A binder for this site on the ribosomal silencing factor RsfS, from Spirochaetales, faces a mixed surface. Aromatic and aliphatic side chains lie among charged groups and polar loops, so covering the greasy parts risks stripping water from polar atoms that then need new partners. The binder is a helical miniprotein of 87 residues that meets the site with its first two helices.

Target sequence: MEKTVKEMALEIAKLMEDGKGTDVCVLDVSELNSWTDYFVIATVSSGPHWQGLYKEIKDYIKDTDLEIHKIHNKTSQGNDWNLIDLGPIVVHLMSQEARDFYELEKLWHAGKKIM

Starting binder sequence: GLGRLIEILEALMKALDWAIDKMKEKIGKAQKKDRDAALLILNHIREKLARLERAVENDPEMKREASKEFKEVKEMLAELERLIKQQ

Folding the sequences together gives this model.
């Protein structure tokens, strides 16, 4: 049996929780755009913290059809908000301060929260 | 602090770059919901940028030292808006 995109989004969210990410949230945004289906949002405490979670994501997708899509901008990678585009799933790793300021869940409030 | 402001502005650039990239991938194929989503992102980031500009209004040194980043976000917002209007 093949895993659904929804199942993979939930498993990635579990990895974020197991890796000490907090306030982990999964939004179904598939009705709001055709770019992606799920956002996985997690709060992280530091640069090394999100880098460790990023490694867990890379390991997870090795056995899946997901792949990390590159963003073509010269924008540097900050520690405040890291967007990881896996295609049908986008992971947002954010500091608490970024989480509070950008209000990503409010922006996408028409999505269905499934976690 | 200036370092914090730069990080915030660079995060806005990353979000805009993602949206711009998605709109470019859908050239000629964008659905109404994609244009609506891009417009939602555009307006949201404009609001956050305006709040940042107000926060530094009385700090001319910080405003000057982050001026390149402020300008880049504004240029990316204009690019996203252009892509929305082309669809």
């Amino acid at each position: 049996m093949e895993k659904t995109v929804k199942e993979m989004a939930l498993e990635i969210a579990k990895l974020m929780e197991d890796g000490k990410g907090t306030d982990v949230c999964v939004l179904d945004v598939s009705e709001l755009n055709s770019w992606t289906d799920y956002f996985v949002i997690a709060t992280v405490s530091s640069g090394p913290h999100w880098q460790g979670l990023y490694k867990e994501i890379k390991d997870y997708i090795k056995d899946t059809d997901l792949e990390i899509h590159k963003i073509h901008n010269k924008t540097s990678q900050g520690n405040d908000w890291n967007l990881i585009d896996l295609g049908p799933i986008v992971v947002h790793l954010m500091s608490q301060e970024a989480r509070d300021f950008y209000e990503l869940e409010k922006l996408w409030h028409a999505g269905k929260k499934i976690m | 602090g200036l370092g914090r402001l730069i990080e915030i502005l660079e995060a806005l650039m990353k979000a805009l770059d993602w949206a711009i990239d998605k709109m470019k991938e859908k050239i000629g194929k964008a659905q109404k919901k994609d244009r609506d989503a891009a417009l939602l992102i555009l307006n949201h980031i404009r609001e956050k940028l305006a709040r940042l500009e107000r926060a530094v209004e009385n700090d001319p040194e910080m405003k000057r030292e982050a001026s390149k980043e402020f300008k880049e976000v504004k240029e990316m917002l204009a690019e996203l808006e252009r892509l929305i209007k082309q669809q």

Every structure here is computed, and every statement about binding is a prediction drawn from a modelled interface, not a measurement.

## Trial 1: Trp18→Ile

Trp18→Ile, in the binder's first helix, is predicted to bind far more weakly than the starting design. The tryptophan lies against target Trp35, Thr36, Phe39, Leu83 and Val90 and hydrogen-bonds to target Asp85. With isoleucine, the binder cannot be placed reliably. A small branched side chain probably cannot replace an indole, which offers both a broad nonpolar face and an NH donor. The start remains the running best.

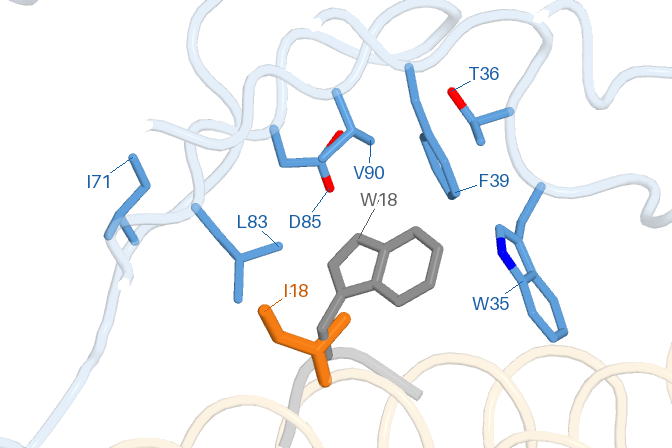
Binder Trp18→Ile, with the old side chain in gray, the new one in orange, and target residues including Trp35, Phe39, Leu83 and Asp85 in blue. These views use one predicted model apiece and draw its polar contacts as dashes; some don't hold up in repeat predictions, and the text doesn't count them.

## Trial 2: His44→Phe

His44→Phe, in the binder's second helix, leaves the modelled interaction about the same. Histidine hydrogen-bonds to the backbone of target Tyr102 and touches target Leu107. Phenylalanine gives up the bond but rests against both residues, so ring packing may compensate. His44 stays.

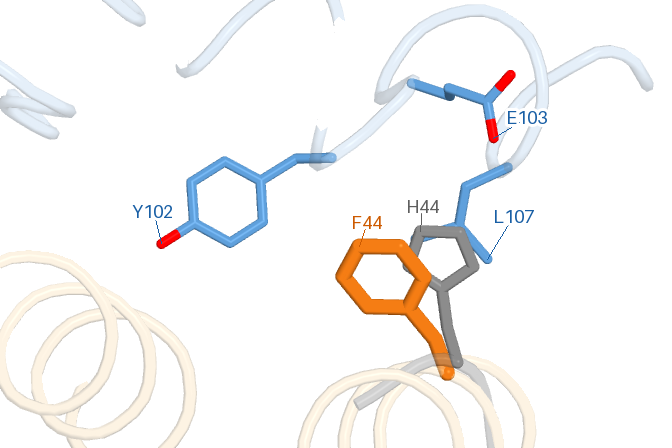
Binder His44→Phe beside target Tyr102, Glu103 and Leu107.

## Trial 3: Ile8→Gln

With Ile8→Gln in the first helix, the modelled interface improves greatly. Isoleucine contacts target Phe101 and Tyr102, and its backbone hydrogen-bonds to the latter, whereas glutamine keeps only Phe101. Nearby, binder Leu12, Lys14 and Ala15 gain packing against target Phe101, Trp81 and Tyr102, respectively, although some packing is lost elsewhere. The helix may settle better against these aromatics, but the contacts do not clearly explain so large a gain. Gln8 is carried forward.

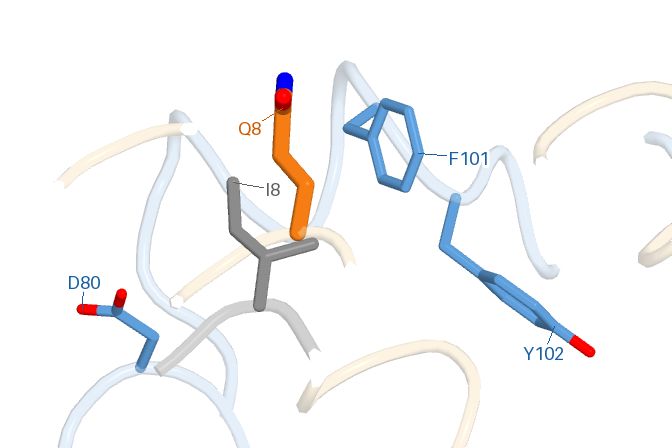
Binder Ile8→Gln with target Asp80, Phe101 and Tyr102.

## Trial 4: Ala11→Phe

The calculation favors Ala11→Phe, one turn further along the helix. Alanine reaches only target Trp81, while the phenyl ring also meets target Asp80, Ala98 and Phe101. The larger side chain appears to cover nonpolar surface that a methyl group leaves open. A salt bridge also forms between Glu72, in the binder's third helix, and target Lys74. Phe11 joins the running best.

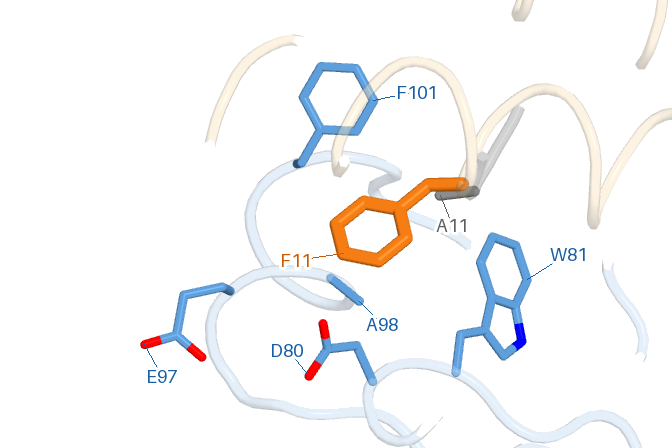
Binder Ala11→Phe among target Asp80, Trp81, Ala98 and Phe101.

## Trial 5: Phe11→Trp and Ile41→Val

Pairing Phe11→Trp in the first helix with Ile41→Val in the second makes little difference to predicted binding. Tryptophan keeps the phenylalanine's partners and adds target Glu97. Valine, a carbon shorter than isoleucine, holds target Trp108 but loses target Trp35. The effects may cancel, or both may be small. Neither substitution is kept.

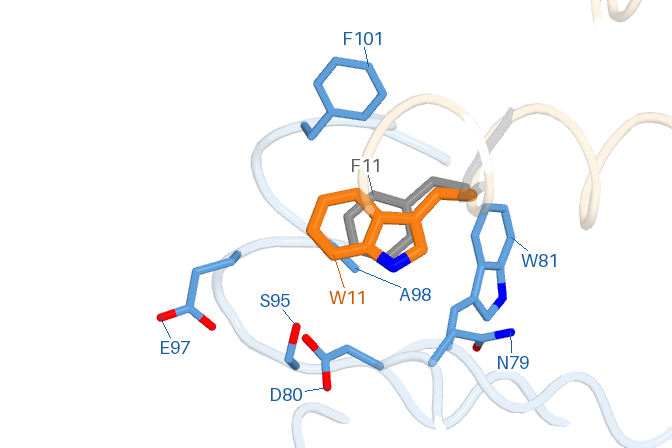
Binder Phe11→Trp with target residues including Trp81, Glu97, Ala98 and Phe101.

## Trial 6: Ile45→Asp

Ile45→Asp, in the second helix, is neither favored nor disfavored. Isoleucine only grazes target Tyr102, whereas aspartate lies against it and forms a hydrogen bond. The first helix gains contacts with target His72, but binder Ala15 loses target Trp81 and binder Ile41 loses target Trp35. The new bond may only repay the cost of partly dehydrating a carboxylate. Ile45 is retained.

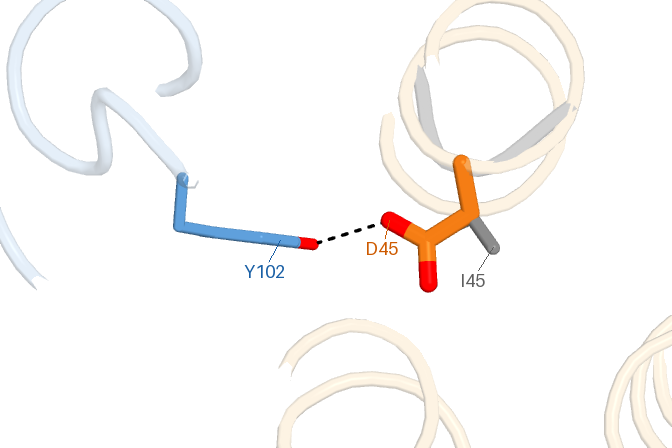
Binder Ile45→Asp next to target Tyr102.

## Trial 7: Ala37→Glu and His44→Met

When Ala37→Glu and His44→Met are made together in the second helix, the modelled interface deteriorates severely. No dependable arrangement of the complex emerges. Ala37 sits against target Trp35 and Trp108, where a longer, charged side chain would plausibly fit poorly. Methionine, meanwhile, cannot reproduce the histidine's hydrogen bond to the backbone of target Tyr102. Either or both could be responsible, and both are dropped.

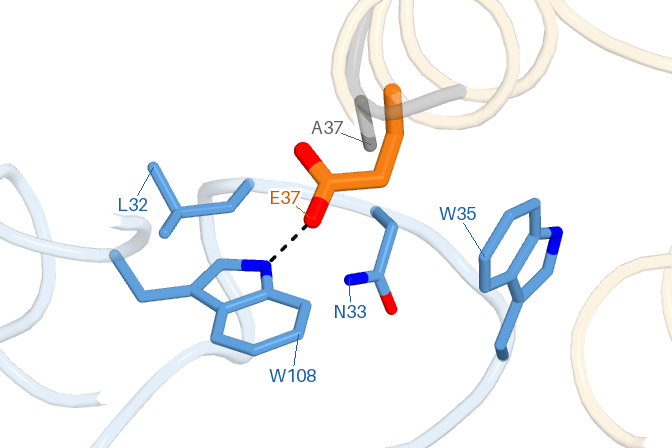
Binder Ala37→Glu with target Leu32, Asn33, Trp35 and Trp108.

## Trial 8: Phe11→Leu and Asp34→Glu

The design with Phe11→Leu in the first helix and Asp34→Glu in the second is predicted to bind much more weakly. Leucine touches the same target residues as phenylalanine. Glutamate still hydrogen-bonds to the side chain of target Ser34 but loses the aspartate's bond to its backbone. Binder Trp18 also loses target Thr36 and Val90, and binder Lys26 leaves target Trp35. The extra methylene may disturb the fit along the target's Ser34 loop, though the pair does not isolate it. The running best is unchanged.

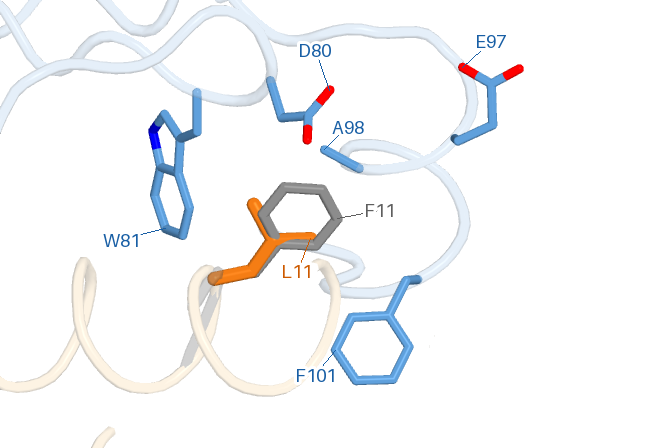
Binder Phe11→Leu among target Asp80, Trp81, Ala98 and Phe101.

## Trial 9: Asp17→Ser and Trp18→Asp

Asp17→Ser and Trp18→Asp, neighbors in the first helix, are together strongly disfavored by the calculation. Asp17's hydrogen bond to the backbone of target Asn73 disappears, as does the whole network around binder Trp18, and neither new residue keeps a lasting hold on the target. Aspartate seems a poor match for a largely nonpolar patch that includes target Asp85. That reading agrees with trial 1, although the serine may contribute. Both are discarded.

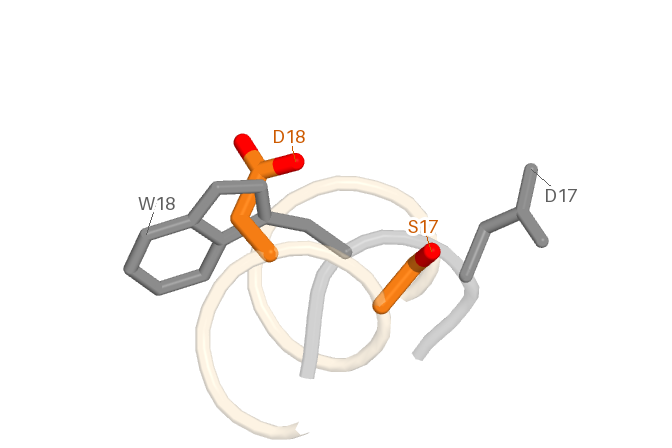
Binder Trp18→Asp and Asp17→Ser, with the old binder laid onto the new pose and no target residue near enough to draw.

## Trial 10: His44→Leu

The modelled interaction gets much weaker with His44→Leu in the second helix. Leucine keeps target Leu107 but loses both the packing and the backbone hydrogen bond at target Tyr102. Binder Gln8, Phe11 and Leu12 also come away from target Phe101, despite some new contacts elsewhere. Since phenylalanine is tolerated without the bond in trial 2, a flat ring against Tyr102 may be what matters. His44 remains.

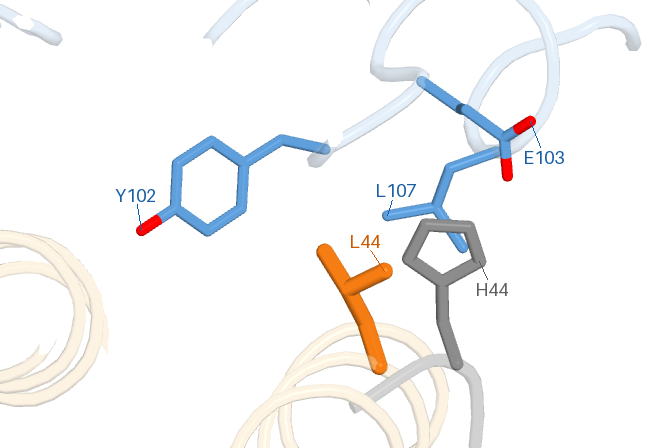
Binder His44→Leu beside target Tyr102, Glu103 and Leu107.

## Trial 11: Phe11→Ile

Phe11→Ile is predicted to bind about as tightly as the running best. From the first helix, isoleucine covers the same target residues, Asp80, Trp81, Ala98 and Phe101, and adds Tyr102. This suggests that the position needs hydrophobic bulk more than aromaticity, and it casts further suspicion on Asp34→Glu in trial 8. Phe11 stays.

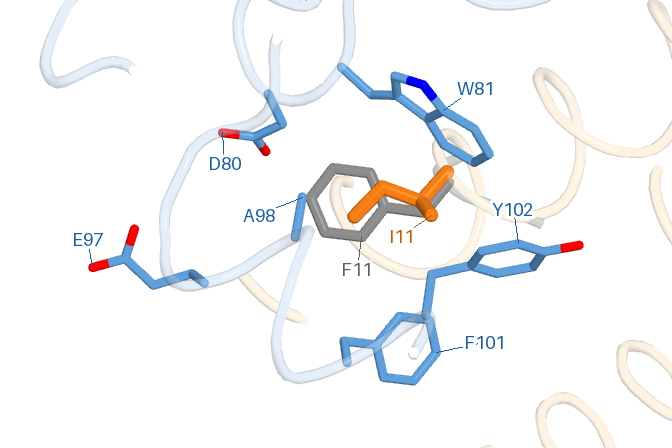
Binder Phe11→Ile with target residues including Trp81, Ala98, Phe101 and Tyr102.

## Trial 12: Glu7→Arg and Lys14→Ile

With Glu7→Arg and Lys14→Ile, both in the first helix, the design is predicted to bind more tightly. Glutamate puts a negative charge near target Asp80, while arginine forms a salt bridge with target Glu97 and lies against target Gln77. Lysine touches target Trp81 and hydrogen-bonds to its backbone. Isoleucine trades that bond for wider packing across target His72, Asn73, Lys74, Trp81 and Leu83.

Binder Ile6 also gains target Gln77, and binder Glu10 gains target Lys74 and Ser76. Better charge matching and fuller packing are both plausible causes, and their shares cannot be separated. Both substitutions are carried forward.

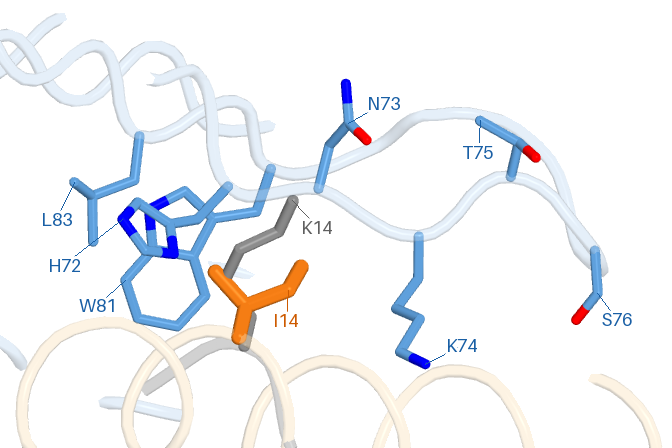
Binder Lys14→Ile with target residues including His72, Asn73, Lys74, Trp81 and Leu83.

## Trial 13: Leu40→Phe

Leu40→Phe, in the second helix, leaves the modelled interface essentially unchanged. Both side chains only brush target Leu107, so the added bulk probably covers little more of the target. Leu40 is kept.

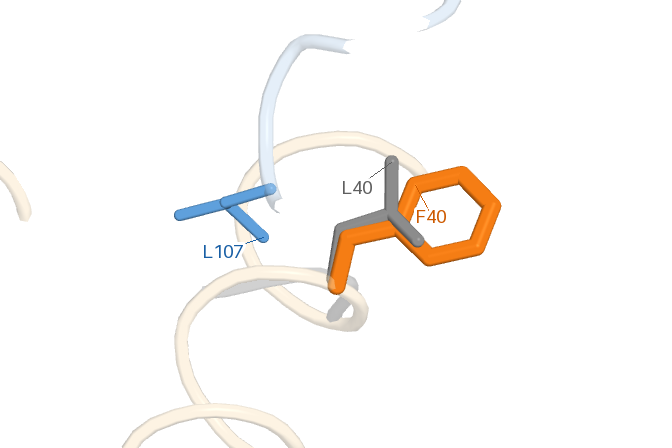
Binder Leu40→Phe near target Leu107.

## Trial 14: Asp17→Glu

Predicted binding holds steady with Asp17→Glu in the first helix. Either acid touches and hydrogen-bonds to target His72. Glutamate loses the salt bridge to target Lys70, and binder Asp21 slips off target His72, suggesting that these contacts add little on balance. Asp17 stays.

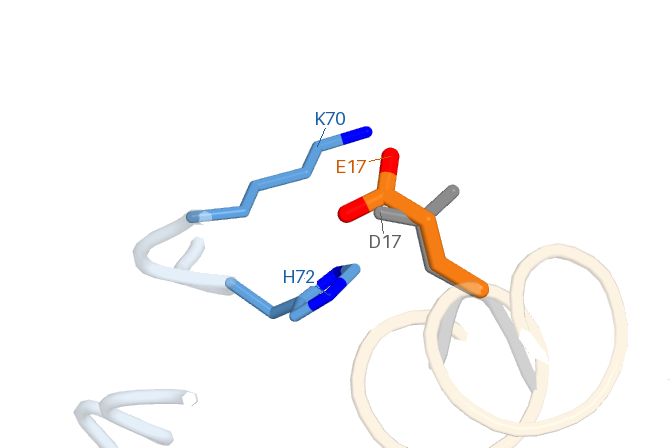
Binder Asp17→Glu with target Lys70 and His72.

## Trial 15: Lys48→Arg

The calculation shows no clear preference for Lys48→Arg in the second helix. Lysine already lies along target Phe101 and Tyr102, hydrogen-bonds to the Phe101 backbone and pairs with target Glu103. Arginine does the same and adds a bond to the Tyr102 backbone. Either long, positive side chain seems to serve, and Lys48 remains.

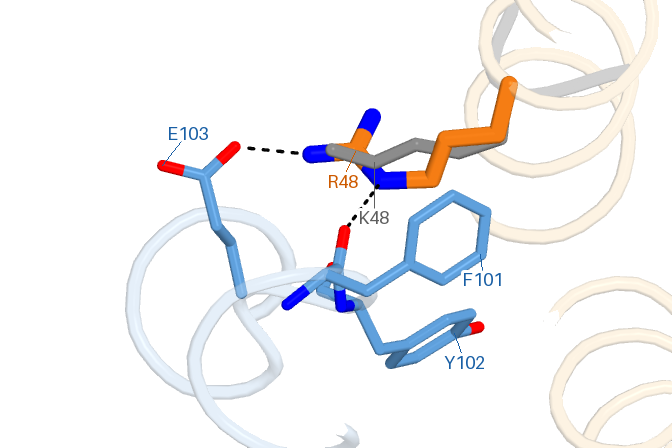
Binder Lys48→Arg beside target Phe101, Tyr102 and Glu103.

## Trial 16: Leu40→Ile

After Leu40→Ile, the modelled interaction is about as strong as before. Isoleucine turns a glancing approach to target Leu107 into firmer contact, without evident benefit. As in trial 13, this second-helix position appears peripheral, and the substitution is not kept.

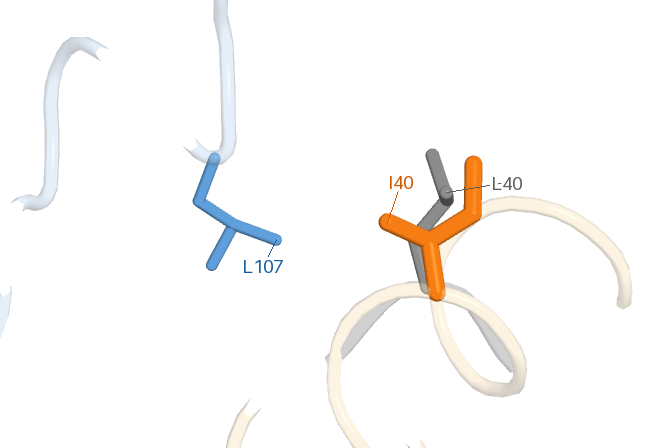
Binder Leu40→Ile near target Leu107.

## Trial 17: Gln8→Phe and Lys26→Trp

Gln8→Phe and Lys26→Trp, toward opposite ends of the first helix, together leave predicted binding about level. Phenylalanine keeps target Phe101 and adds target Glu97. Tryptophan stays on target Trp35 and replaces the lysine's hydrogen bond to target Ser34 with packing. Binder Lys33 loses its contacts with target Ser30 and Ser34, so gains and losses may offset each other. Neither substitution is adopted.

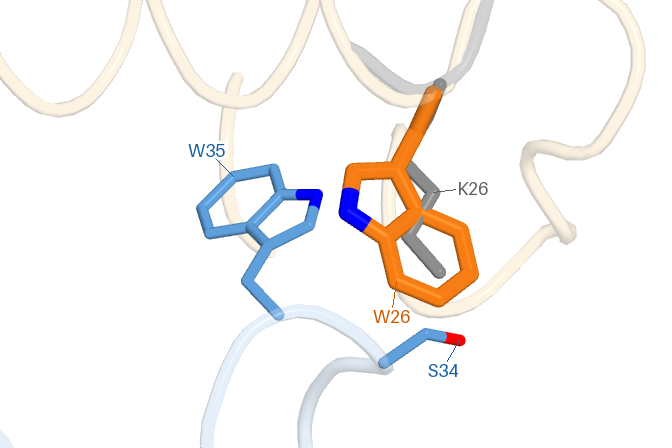
Binder Lys26→Trp with target Ser34 and Trp35.

## Trial 18: Lys22→Val

Lys22→Val, in the first helix, neither strengthens nor weakens the modelled interaction appreciably. Valine preserves contact with target Trp35 but gives up the salt bridge to target Asp85. That ion pair may be worth little once the cost of dehydrating its charges is paid. Lys22 stays.

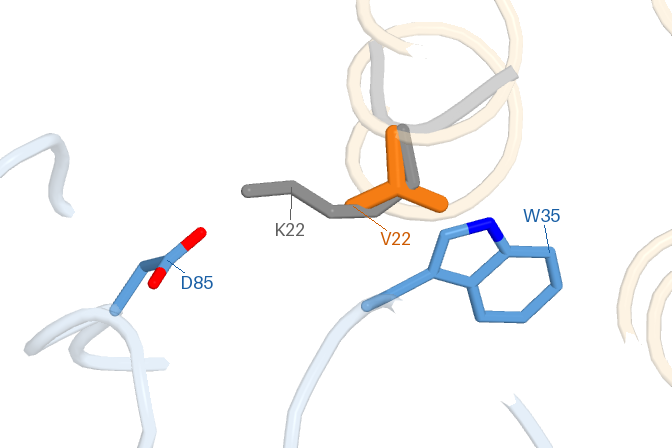
Binder Lys22→Val with target Trp35 and Asp85.

## What this target wants

The overall best is the design from trial 12, carrying Glu7→Arg, Ile8→Gln, Ala11→Phe and Lys14→Ile. It is predicted to bind far more tightly than the start, and its interface is modelled with confidence.

Final binder sequence: GLGRLIRQLEFLMIALDWAIDKMKEKIGKAQKKDRDAALLILNHIREKLARLERAVENDPEMKREASKEFKEVKEMLAELERLIKQQ

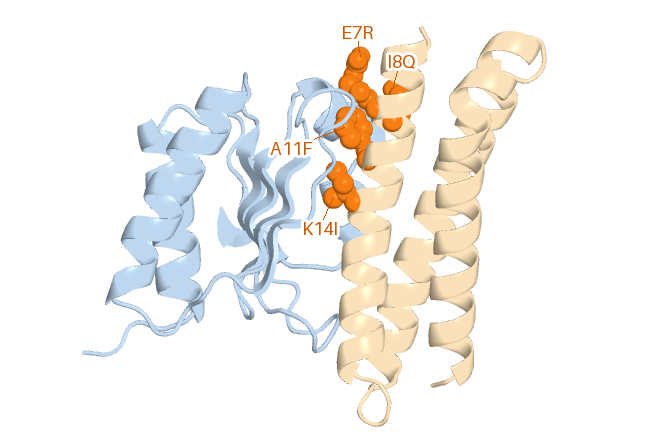
The whole final complex, with the target in pale blue, the binder in pale orange and the side chains that differ from the start as orange spheres.

The predictions favor tryptophan at binder position 18, covering the target's patch around Trp35, Phe39, Leu83 and Val90 while hydrogen-bonding to Asp85. They also favor a sizeable hydrophobic residue at position 11, phenylalanine or isoleucine, against target Trp81 and Phe101. Glutamine is much preferred to isoleucine at position 8, for reasons that remain unclear. Arginine at 7 and isoleucine at 14 are favored as a pair, one facing target acids and the other packing beside target Trp81 and Leu83.

On the second helix, the calculations favor a ring at position 44, histidine or phenylalanine, against target Tyr102 and Leu107. Small Ala37 and short, acidic Asp34 look worth preserving in the binder, although that evidence comes from paired substitutions. Position 48 accepts lysine or arginine.

The changes to avoid, by these predictions, are replacing binder Trp18 with a small or acidic residue, putting leucine at 44 and, less certainly, putting glutamate at 34 or 37. Extra contacts at positions 40, 45 and 48 bring no clear computed gain, and the salt bridges from 17 and 22 each appear dispensable, so the fit against the target's aromatic and aliphatic patches deserves attention first.